# Remodelling a minibinder interface against Cse2/CasB

The starting design was a 70-residue helical minibinder that rested mainly through its second helix on the target, the type I-E CRISPR-associated protein Cse2/CasB from Pseudomonadota. Every structure and binding outcome described here was computed, not measured.

Target sequence: MSPKTGPIAAAWWRDLQPCDEAGKPRRGDRAALARLRRCATVMEAAGEPAAIALCRRLGGTECDLGRAALIAAVLAHVRDNVGGLPVARQVGVQQDGKAAISDLRFRRLLQADTDDEQLIGFRRLVALAGHKLNVADLAASLWRWNDKQRRRWIYAYHEAPDFGTTADITANDADAVAFASEDASA

Starting binder sequence: SKEEMIKKILKKVAELFEAGEIEYAFPYILVVLKHLGLLNEEIEEEVKKVFEENKDNEEKVIKFLAKLLS

Predicted structure:
Amino acid sequence: MSPKTGPIAAAWWRDLQPCDEAGKPRRGDRAALARLRRCATVMEAAGEPAAIALCRRLGGTECDLGRAALIAAVLAHVRDNVGGLPVARQVGVQQDGKAAISDLRFRRLLQADTDDEQLIGFRRLVALAGHKLNVADLAASLWRWNDKQRRRWIYAYHEAPDFGTTADITANDADAVAFASEDASA
Amino acid sequence: SKEEMIKKILKKVAELFEAGEIEYAFPYILVVLKHLGLLNEEIEEEVKKVFEENKDNEEKVIKFLAKLLS
């Protein structure tokens, strides 16, 4: 069984899109996307066939439908997949000091505890990023949004591009392998 | 209202039964119970048992859920 949450979710997301990676039109499933976008809660999303299909592809247990539904309802708002970097790097502090999501909004996102708080927060993140994000990384992050994942996001949000790991985020550096293993999903 | 919400939930369960998505009716109800703040180990096991014993009997499952959610 493949435990590759990110790639599986990205393939699921691509299957729904009205175009392929090259921008050529394809059928997709615009109705499924529209319904997922209109879900105001994870409960509503969990009843959608597309969210159930995602859960099935991820090999989730009956306890995992809520996480799959959250992912489906957030990913429906992503219009373009941009690989290469983790989402928190894509929206984080750049060389010019600007970020797509402010430090205040980023901290508020990290404080989202319930599934519905996360749905709202991550949809806002997607909108502030211009609906262009690393689909695989976003899905893998949301599948298990625990303290380890939050710390990975904090590090990536503040990390300068291409200069390697700095000592300014020293706590829990034992997670460095986890940072490296998932950032290539696309 | 609560009554309207329960009716929508039961309608969705019925739809899952009739669409042949029976294996996802139970997971859907787990999400509902969590959303409503009603989920615990005892309720989860009870609901699981009802679904396992009645997967060909939509009417019995719906009656059980109506009682559980009311």

Along binder helix 2, Tyr24, Pro27, Tyr28, Val31 and Val32 covered a largely nonpolar patch that included target Met43, Ala46, Gly47, Ile52 and Leu65. Around it, binder Glu21 and Glu23 formed salt bridges with target Arg56, Lys34 paired with target Asp115, and His35 hydrogen-bonded to target Asp116. Below, residues belong to the binder unless marked as the target's.

## Mutant 1: Tyr28Trp/Lys34Asp

Tyr28Trp/Lys34Asp was predicted to bind far worse than the starting design. Tyr28 had lain against target Ala46 and Gly47, and Lys34 had paired with target Asp115. The mutant could not be placed reliably. The larger indole may not have fitted, and Asp34 may have repelled the target aspartate.

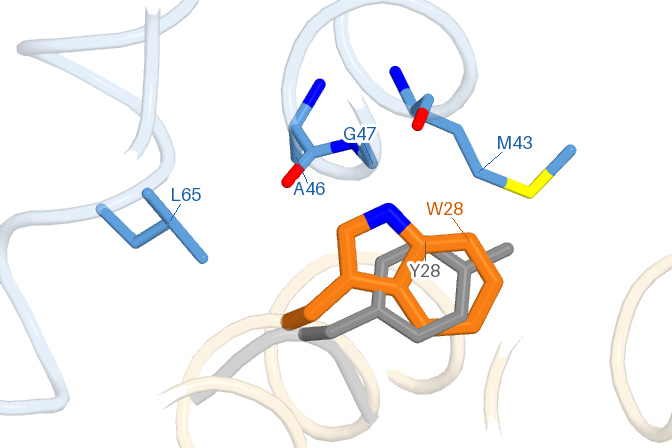
Tyr28Trp overlaid on the earlier pose (old side chain gray, new orange), with target Met43, Ala46, Gly47 and Leu65 in blue. Dashes in these pictures mark polar contacts in a single prediction; the text goes by what most predictions agree on, which may be fewer bonds.

## Mutant 2: Pro27Arg/Tyr28Trp

Predicted binding was also far worse for Pro27Arg/Tyr28Trp. Pro27 had touched target Glu62 and Leu65, but no dependable model showed what replaced those contacts. Suspicion fell on the tryptophan shared with mutant 1.

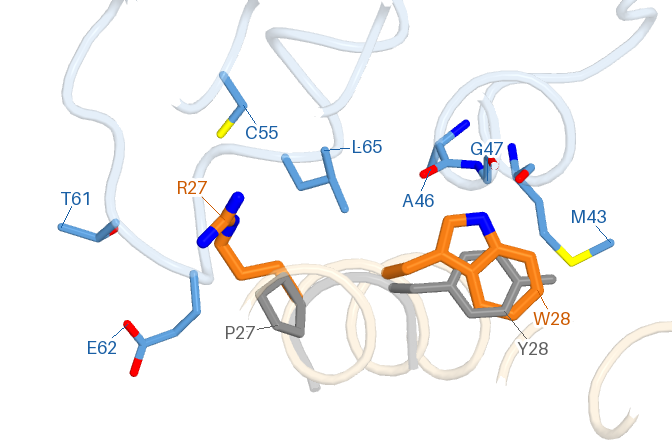
Pro27Arg/Tyr28Trp overlaid on the earlier pose, near target Ala46, Gly47, Glu62 and Leu65.

## Mutant 3: Val32Gly

With Val32Gly, the design was predicted to bind worse. Valine had packed against target Met43, which glycine hardly reached. A new hydrogen bond from Tyr24 to the backbone of target Arg56 apparently did not compensate. Glycine's flexibility may also have loosened helix 2.

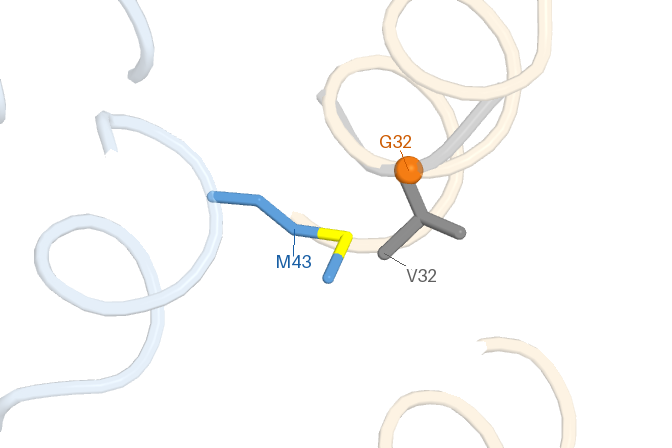
Val32Gly beside target Met43.

## Mutant 4: Leu30Phe

Leu30Phe lowered predicted binding. The ring kept leucine's contact from helix 2 to target Glu62 and also reached target Cys63, so the contacts did not explain the decline.

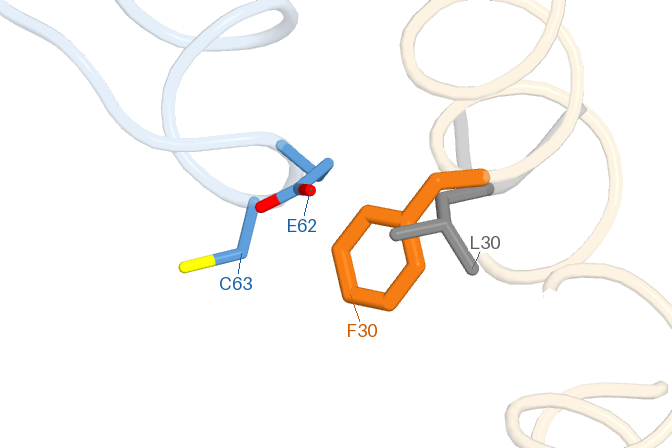
Leu30Phe beside target Glu62 and Cys63.

## Mutant 5: Leu16Val/Leu30Met

The pair Leu16Val/Leu30Met was predicted to bind much worse. Position 16, in helix 1, only grazed the target with either side chain. Met30 lost steady contact with target Glu62, and Val31 left target Val42. Looser packing was a plausible cause, though neither mutation was tested alone.

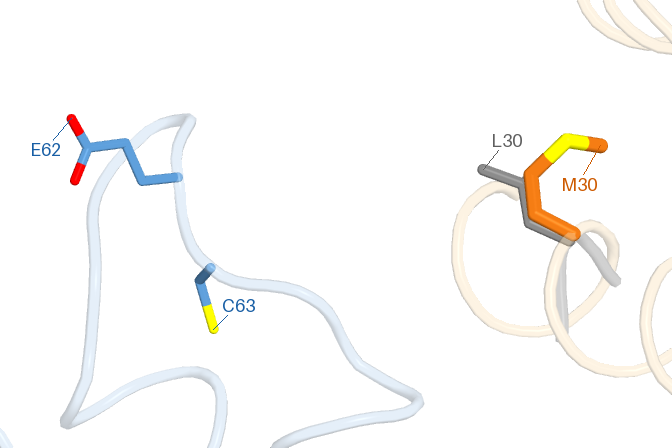
Leu30Met with target Glu62 and Cys63.

## Mutant 6: Pro27Met

Pro27Met was predicted to bind better and became the best design so far. Methionine retained the contacts with target Glu62 and Leu65 and added target Thr61. Elsewhere, Leu16 met target Ile52 and Tyr24 hydrogen-bonded to the backbone of target Arg56, although Val31 lost target Met43. The longer, flexible side chain probably filled space that proline could not reach, and removing proline may have eased helix 2.

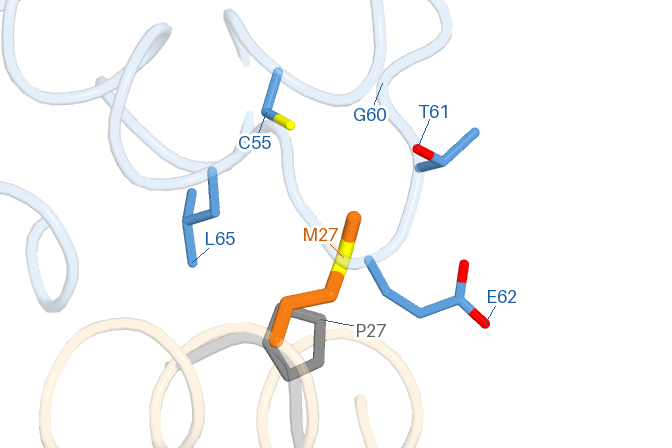
Pro27Met among target Cys55, Gly60, Thr61, Glu62 and Leu65.

## Mutant 7: Met27Arg

Met27Arg left predicted binding about the same, so Met27 stayed. Arginine still lay against target Glu62 and Leu65 and hydrogen-bonded to the backbone of target Thr61. Its long aliphatic stem probably stood in for methionine. Mutant 2 differed from this one only by Trp28, which implicated the tryptophan in that loss.

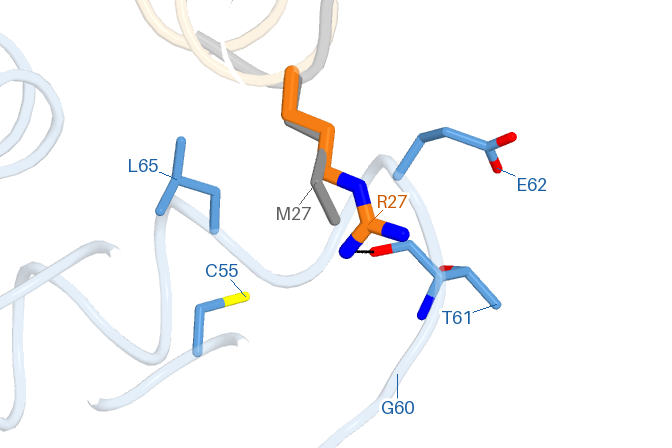
Met27Arg near target Thr61, Glu62 and Leu65.

## Mutant 8: Phe26His/His35Tyr

Phe26His/His35Tyr was predicted to bind far worse than the Met27 design. Phe26 had rested on target Glu62, while His35 had touched target Thr41 and Met43 and hydrogen-bonded to target Asp116. No trustworthy pose emerged. Tyrosine may have been too long for the histidine's niche, but either mutation could have been responsible.

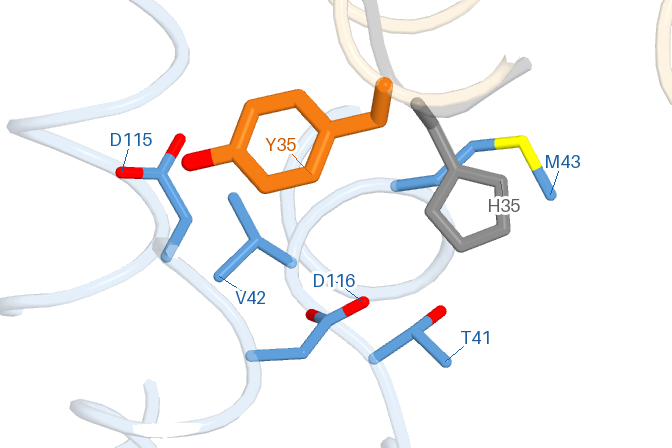
His35Tyr overlaid on the earlier pose, near target Thr41, Met43 and Asp116.

## Mutant 9: Tyr24Phe/Tyr28Phe

Predicted binding improved with Tyr24Phe/Tyr28Phe, and both mutations were carried forward. Phe24 gave up the backbone hydrogen bond but stayed against target Ile52, Cys55 and Arg56. Phe28 remained over target Ala46 and Gly47, and Val31 regained target Met43. Burying a hydroxyl without a good partner is costly, which may explain why plain rings suited this nonpolar patch.

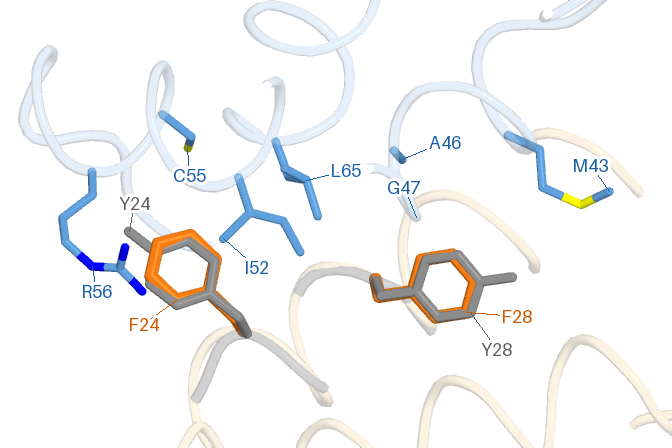
Tyr24Phe/Tyr28Phe with target Ala46, Gly47, Ile52, Cys55 and Arg56.

## Mutant 10: Phe28Tyr/Leu30Ile

Compared with the best design so far, Phe28Tyr/Leu30Ile was predicted to bind worse. Tyr28 kept the ring's contacts, but the β-branched Ile30 no longer held against target Glu62. Val31 lost target Val42 and Met43, and Lys48 lost a salt bridge to target Glu62. Either mutation could have unsettled the helix.

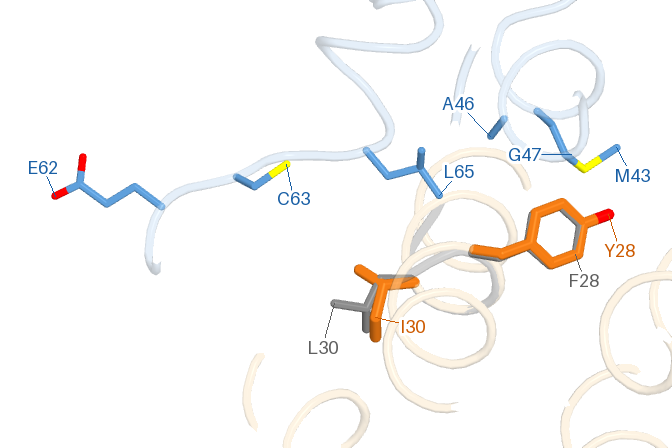
Phe28Tyr/Leu30Ile with target Ala46, Gly47, Glu62 and Cys63.

## Mutant 11: Glu21Asp/Val31Ile

Glu21Asp/Val31Ile brought a large drop in predicted binding. Asp21, in a loop, preserved the salt bridge to target Arg56. Ile31 lost target Val42, while Met5, Leu30 and Lys34 parted from target Met43, Glu62 and Asp115, respectively. An extra methyl group at the centre may have wedged the surfaces apart, although its effect was not isolated.

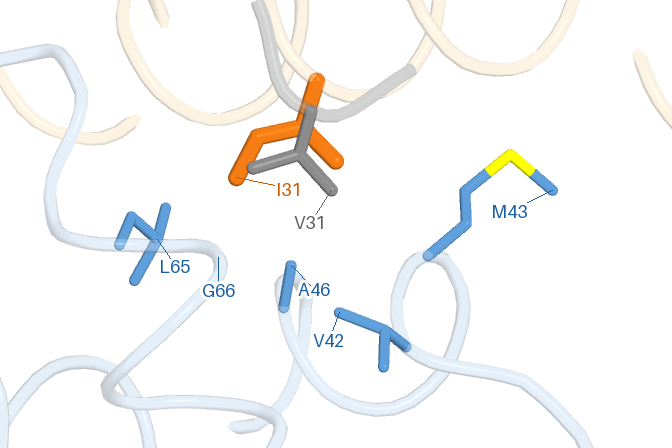
Val31Ile among target Val42, Met43, Ala46, Leu65 and Gly66.

## Mutant 12: Val32Ala/Glu44Lys

Val32Ala/Glu44Lys was predicted to bind better, and both mutations were kept. In helix 3, Glu44 had placed a negative charge near target Glu62. Lys44 instead formed a salt bridge with that residue and packed against it and target Cys63. Ala32, unlike glycine, maintained packing with target Met43, which Ile9 now also reached. Turning repulsion into attraction was a likely benefit, but the two contributions could not be separated.

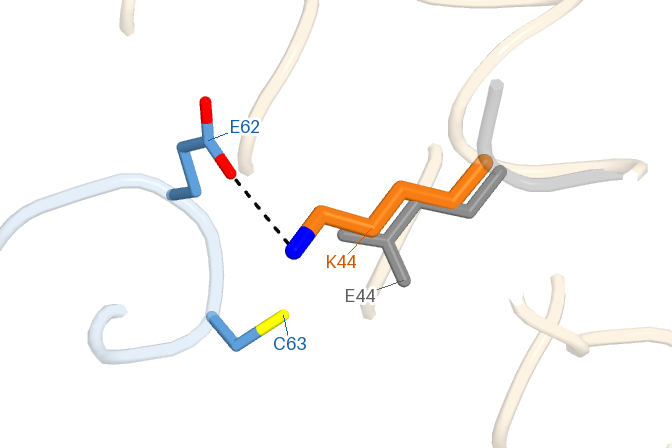
Glu44Lys beside target Glu62 and Cys63.

## Mutant 13: Lys48Arg

Lys48Arg made little difference to predicted binding and was not adopted. Arginine preserved the salt bridge from helix 3 to target Glu62, although Lys44 lost its packing against target Glu62 and Cys63. Either positive side chain seemed adequate.

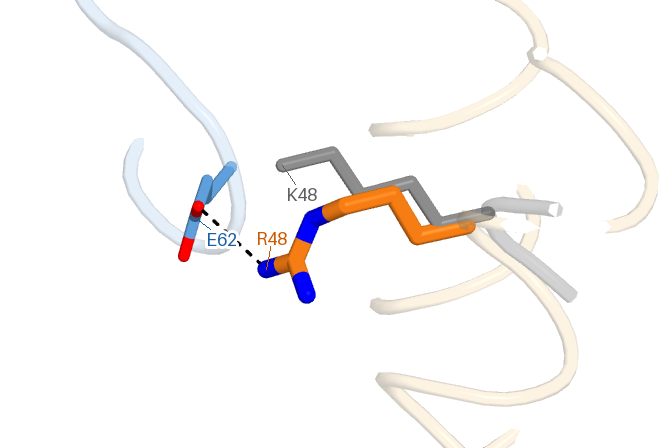
Lys48Arg beside target Glu62.

## Mutant 14: Lys12Tyr/Met27Trp

The Lys12Tyr/Met27Trp mutant was predicted to bind far worse. In helix 1, Tyr12 reproduced lysine's packing and backbone hydrogen bond at target Gly47. Trp27 added target Cys55 to methionine's contacts, but Phe24 lost that residue, Leu16 left target Ile52, and the Lys48 salt bridge broke. The rigid indole may have gained its contact at its neighbours' expense.

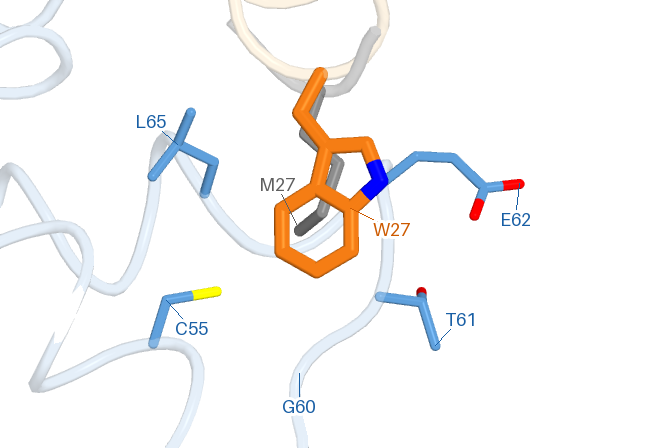
Met27Trp near target Cys55, Thr61, Glu62 and Leu65.

## Mutant 15: Ile9Met

Binding was predicted to worsen with Ile9Met. Isoleucine had packed from helix 1 against target Met43, whereas methionine only brushed it, and Leu16 lost target Ile52. The branched side chain probably seated this helix more firmly.

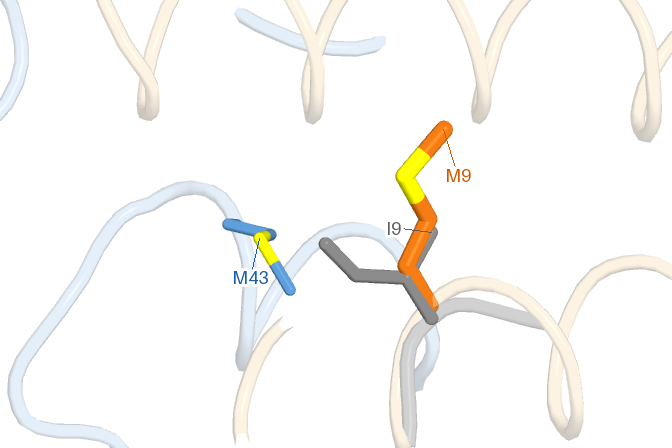
Ile9Met beside target Met43.

## Mutant 16: Phe24Glu

Phe24Glu was likewise predicted to bind worse. Glutamate still touched target Ile52 and Arg56 and gained a salt bridge with the latter, but it lost the ring's contacts with target Cys55 and Leu65. The ion pair seemed a poor exchange for nonpolar packing.

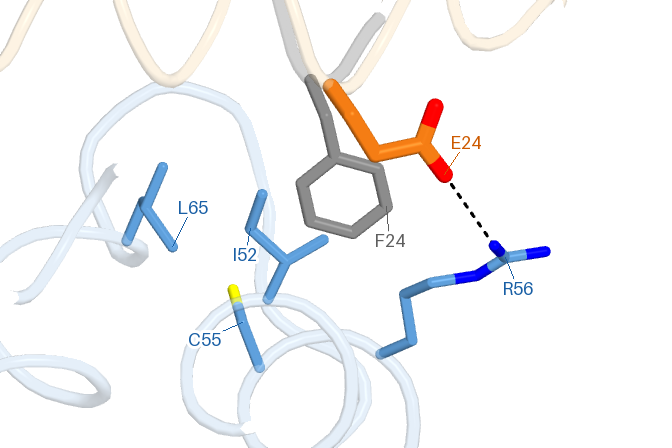
Phe24Glu among target Ile52, Cys55, Arg56 and Leu65.

## Mutant 17: Phe24Tyr/His35Asn

Predicted binding fell sharply with Phe24Tyr/His35Asn. Tyr24 traded contact with target Leu65 for a hydrogen bond to the backbone of target Arg56. Asn35 kept the hydrogen bond to target Asp116 but lost histidine's packing against target Thr41 and Met43.

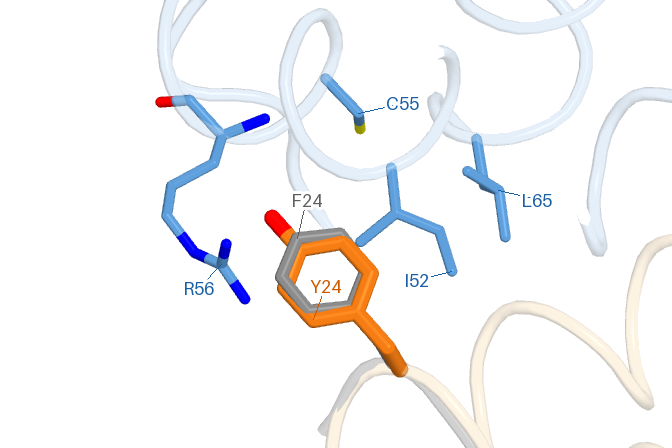
Phe24Tyr in the double mutant, with target Ile52, Cys55, Arg56 and Leu65.

## Mutant 18: Phe24Tyr

Alone, Phe24Tyr was predicted to bind about as well as the best design so far, and Phe24 was retained. Tyrosine made the same trade as in mutant 17, so that loss pointed to His35Asn, probably through the missing ring contacts. The result also hinted that mutant 9 owed more to Phe28, though the background had since changed.

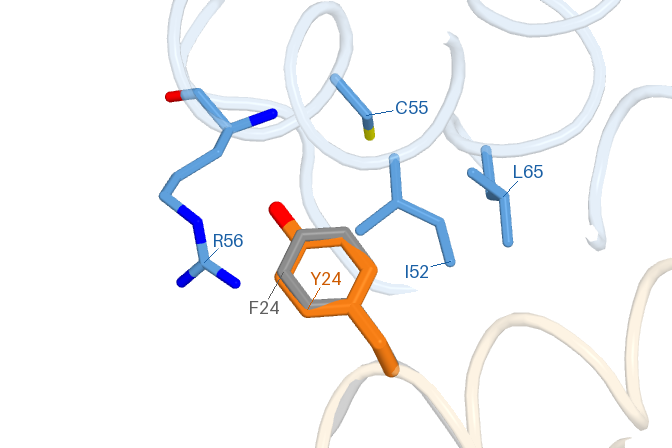
Phe24Tyr alone, with target Ile52, Cys55, Arg56 and Leu65.

## The final design

Mutant 12 was the best overall, carrying Tyr24Phe/Pro27Met/Tyr28Phe/Val32Ala/Glu44Lys. It was predicted to bind far better than the starting design, and its interface was modelled with confidence.

Final binder sequence: SKEEMIKKILKKVAELFEAGEIEFAFMFILVALKHLGLLNEEIKEEVKKVFEENKDNEEKVIKFLAKLLS

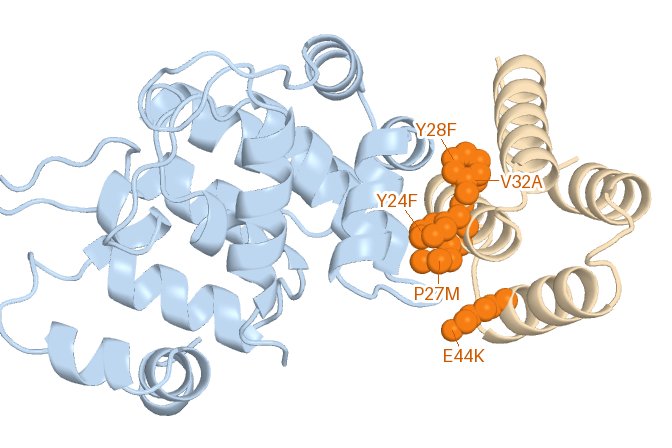
The final complex, with the target pale blue, the binder pale orange and the mutated side chains as orange spheres.

## What this target wants from a binder

The predictions favored a closely fitted nonpolar face on helix 2, covering target Met43, Ala46, Gly47, Ile52 and Leu65. This meant phenylalanine or tyrosine at binder position 24, a long, flexible methionine or arginine at 27, phenylalanine at 28, valine at 31 and a small side chain such as alanine at 32. Leu30 flanked this face, and Ile9 supported it from helix 1.

At the rim, they favored complementary charges: positive residues at 44 and 48 facing target Glu62, Lys34 facing target Asp115, and Glu21 facing target Arg56. Histidine was preferred at 35, where it supplied both packing and a hydrogen bond.

They disfavored tryptophan at 28, phenylalanine at 30, glycine at 32, methionine at 9, and polar replacements that sacrificed ring packing at 24 or 35. Tryptophan at 27, methionine or isoleucine at 30, isoleucine at 31 and aspartate at 34 also warranted caution, although each was tested only alongside another mutation.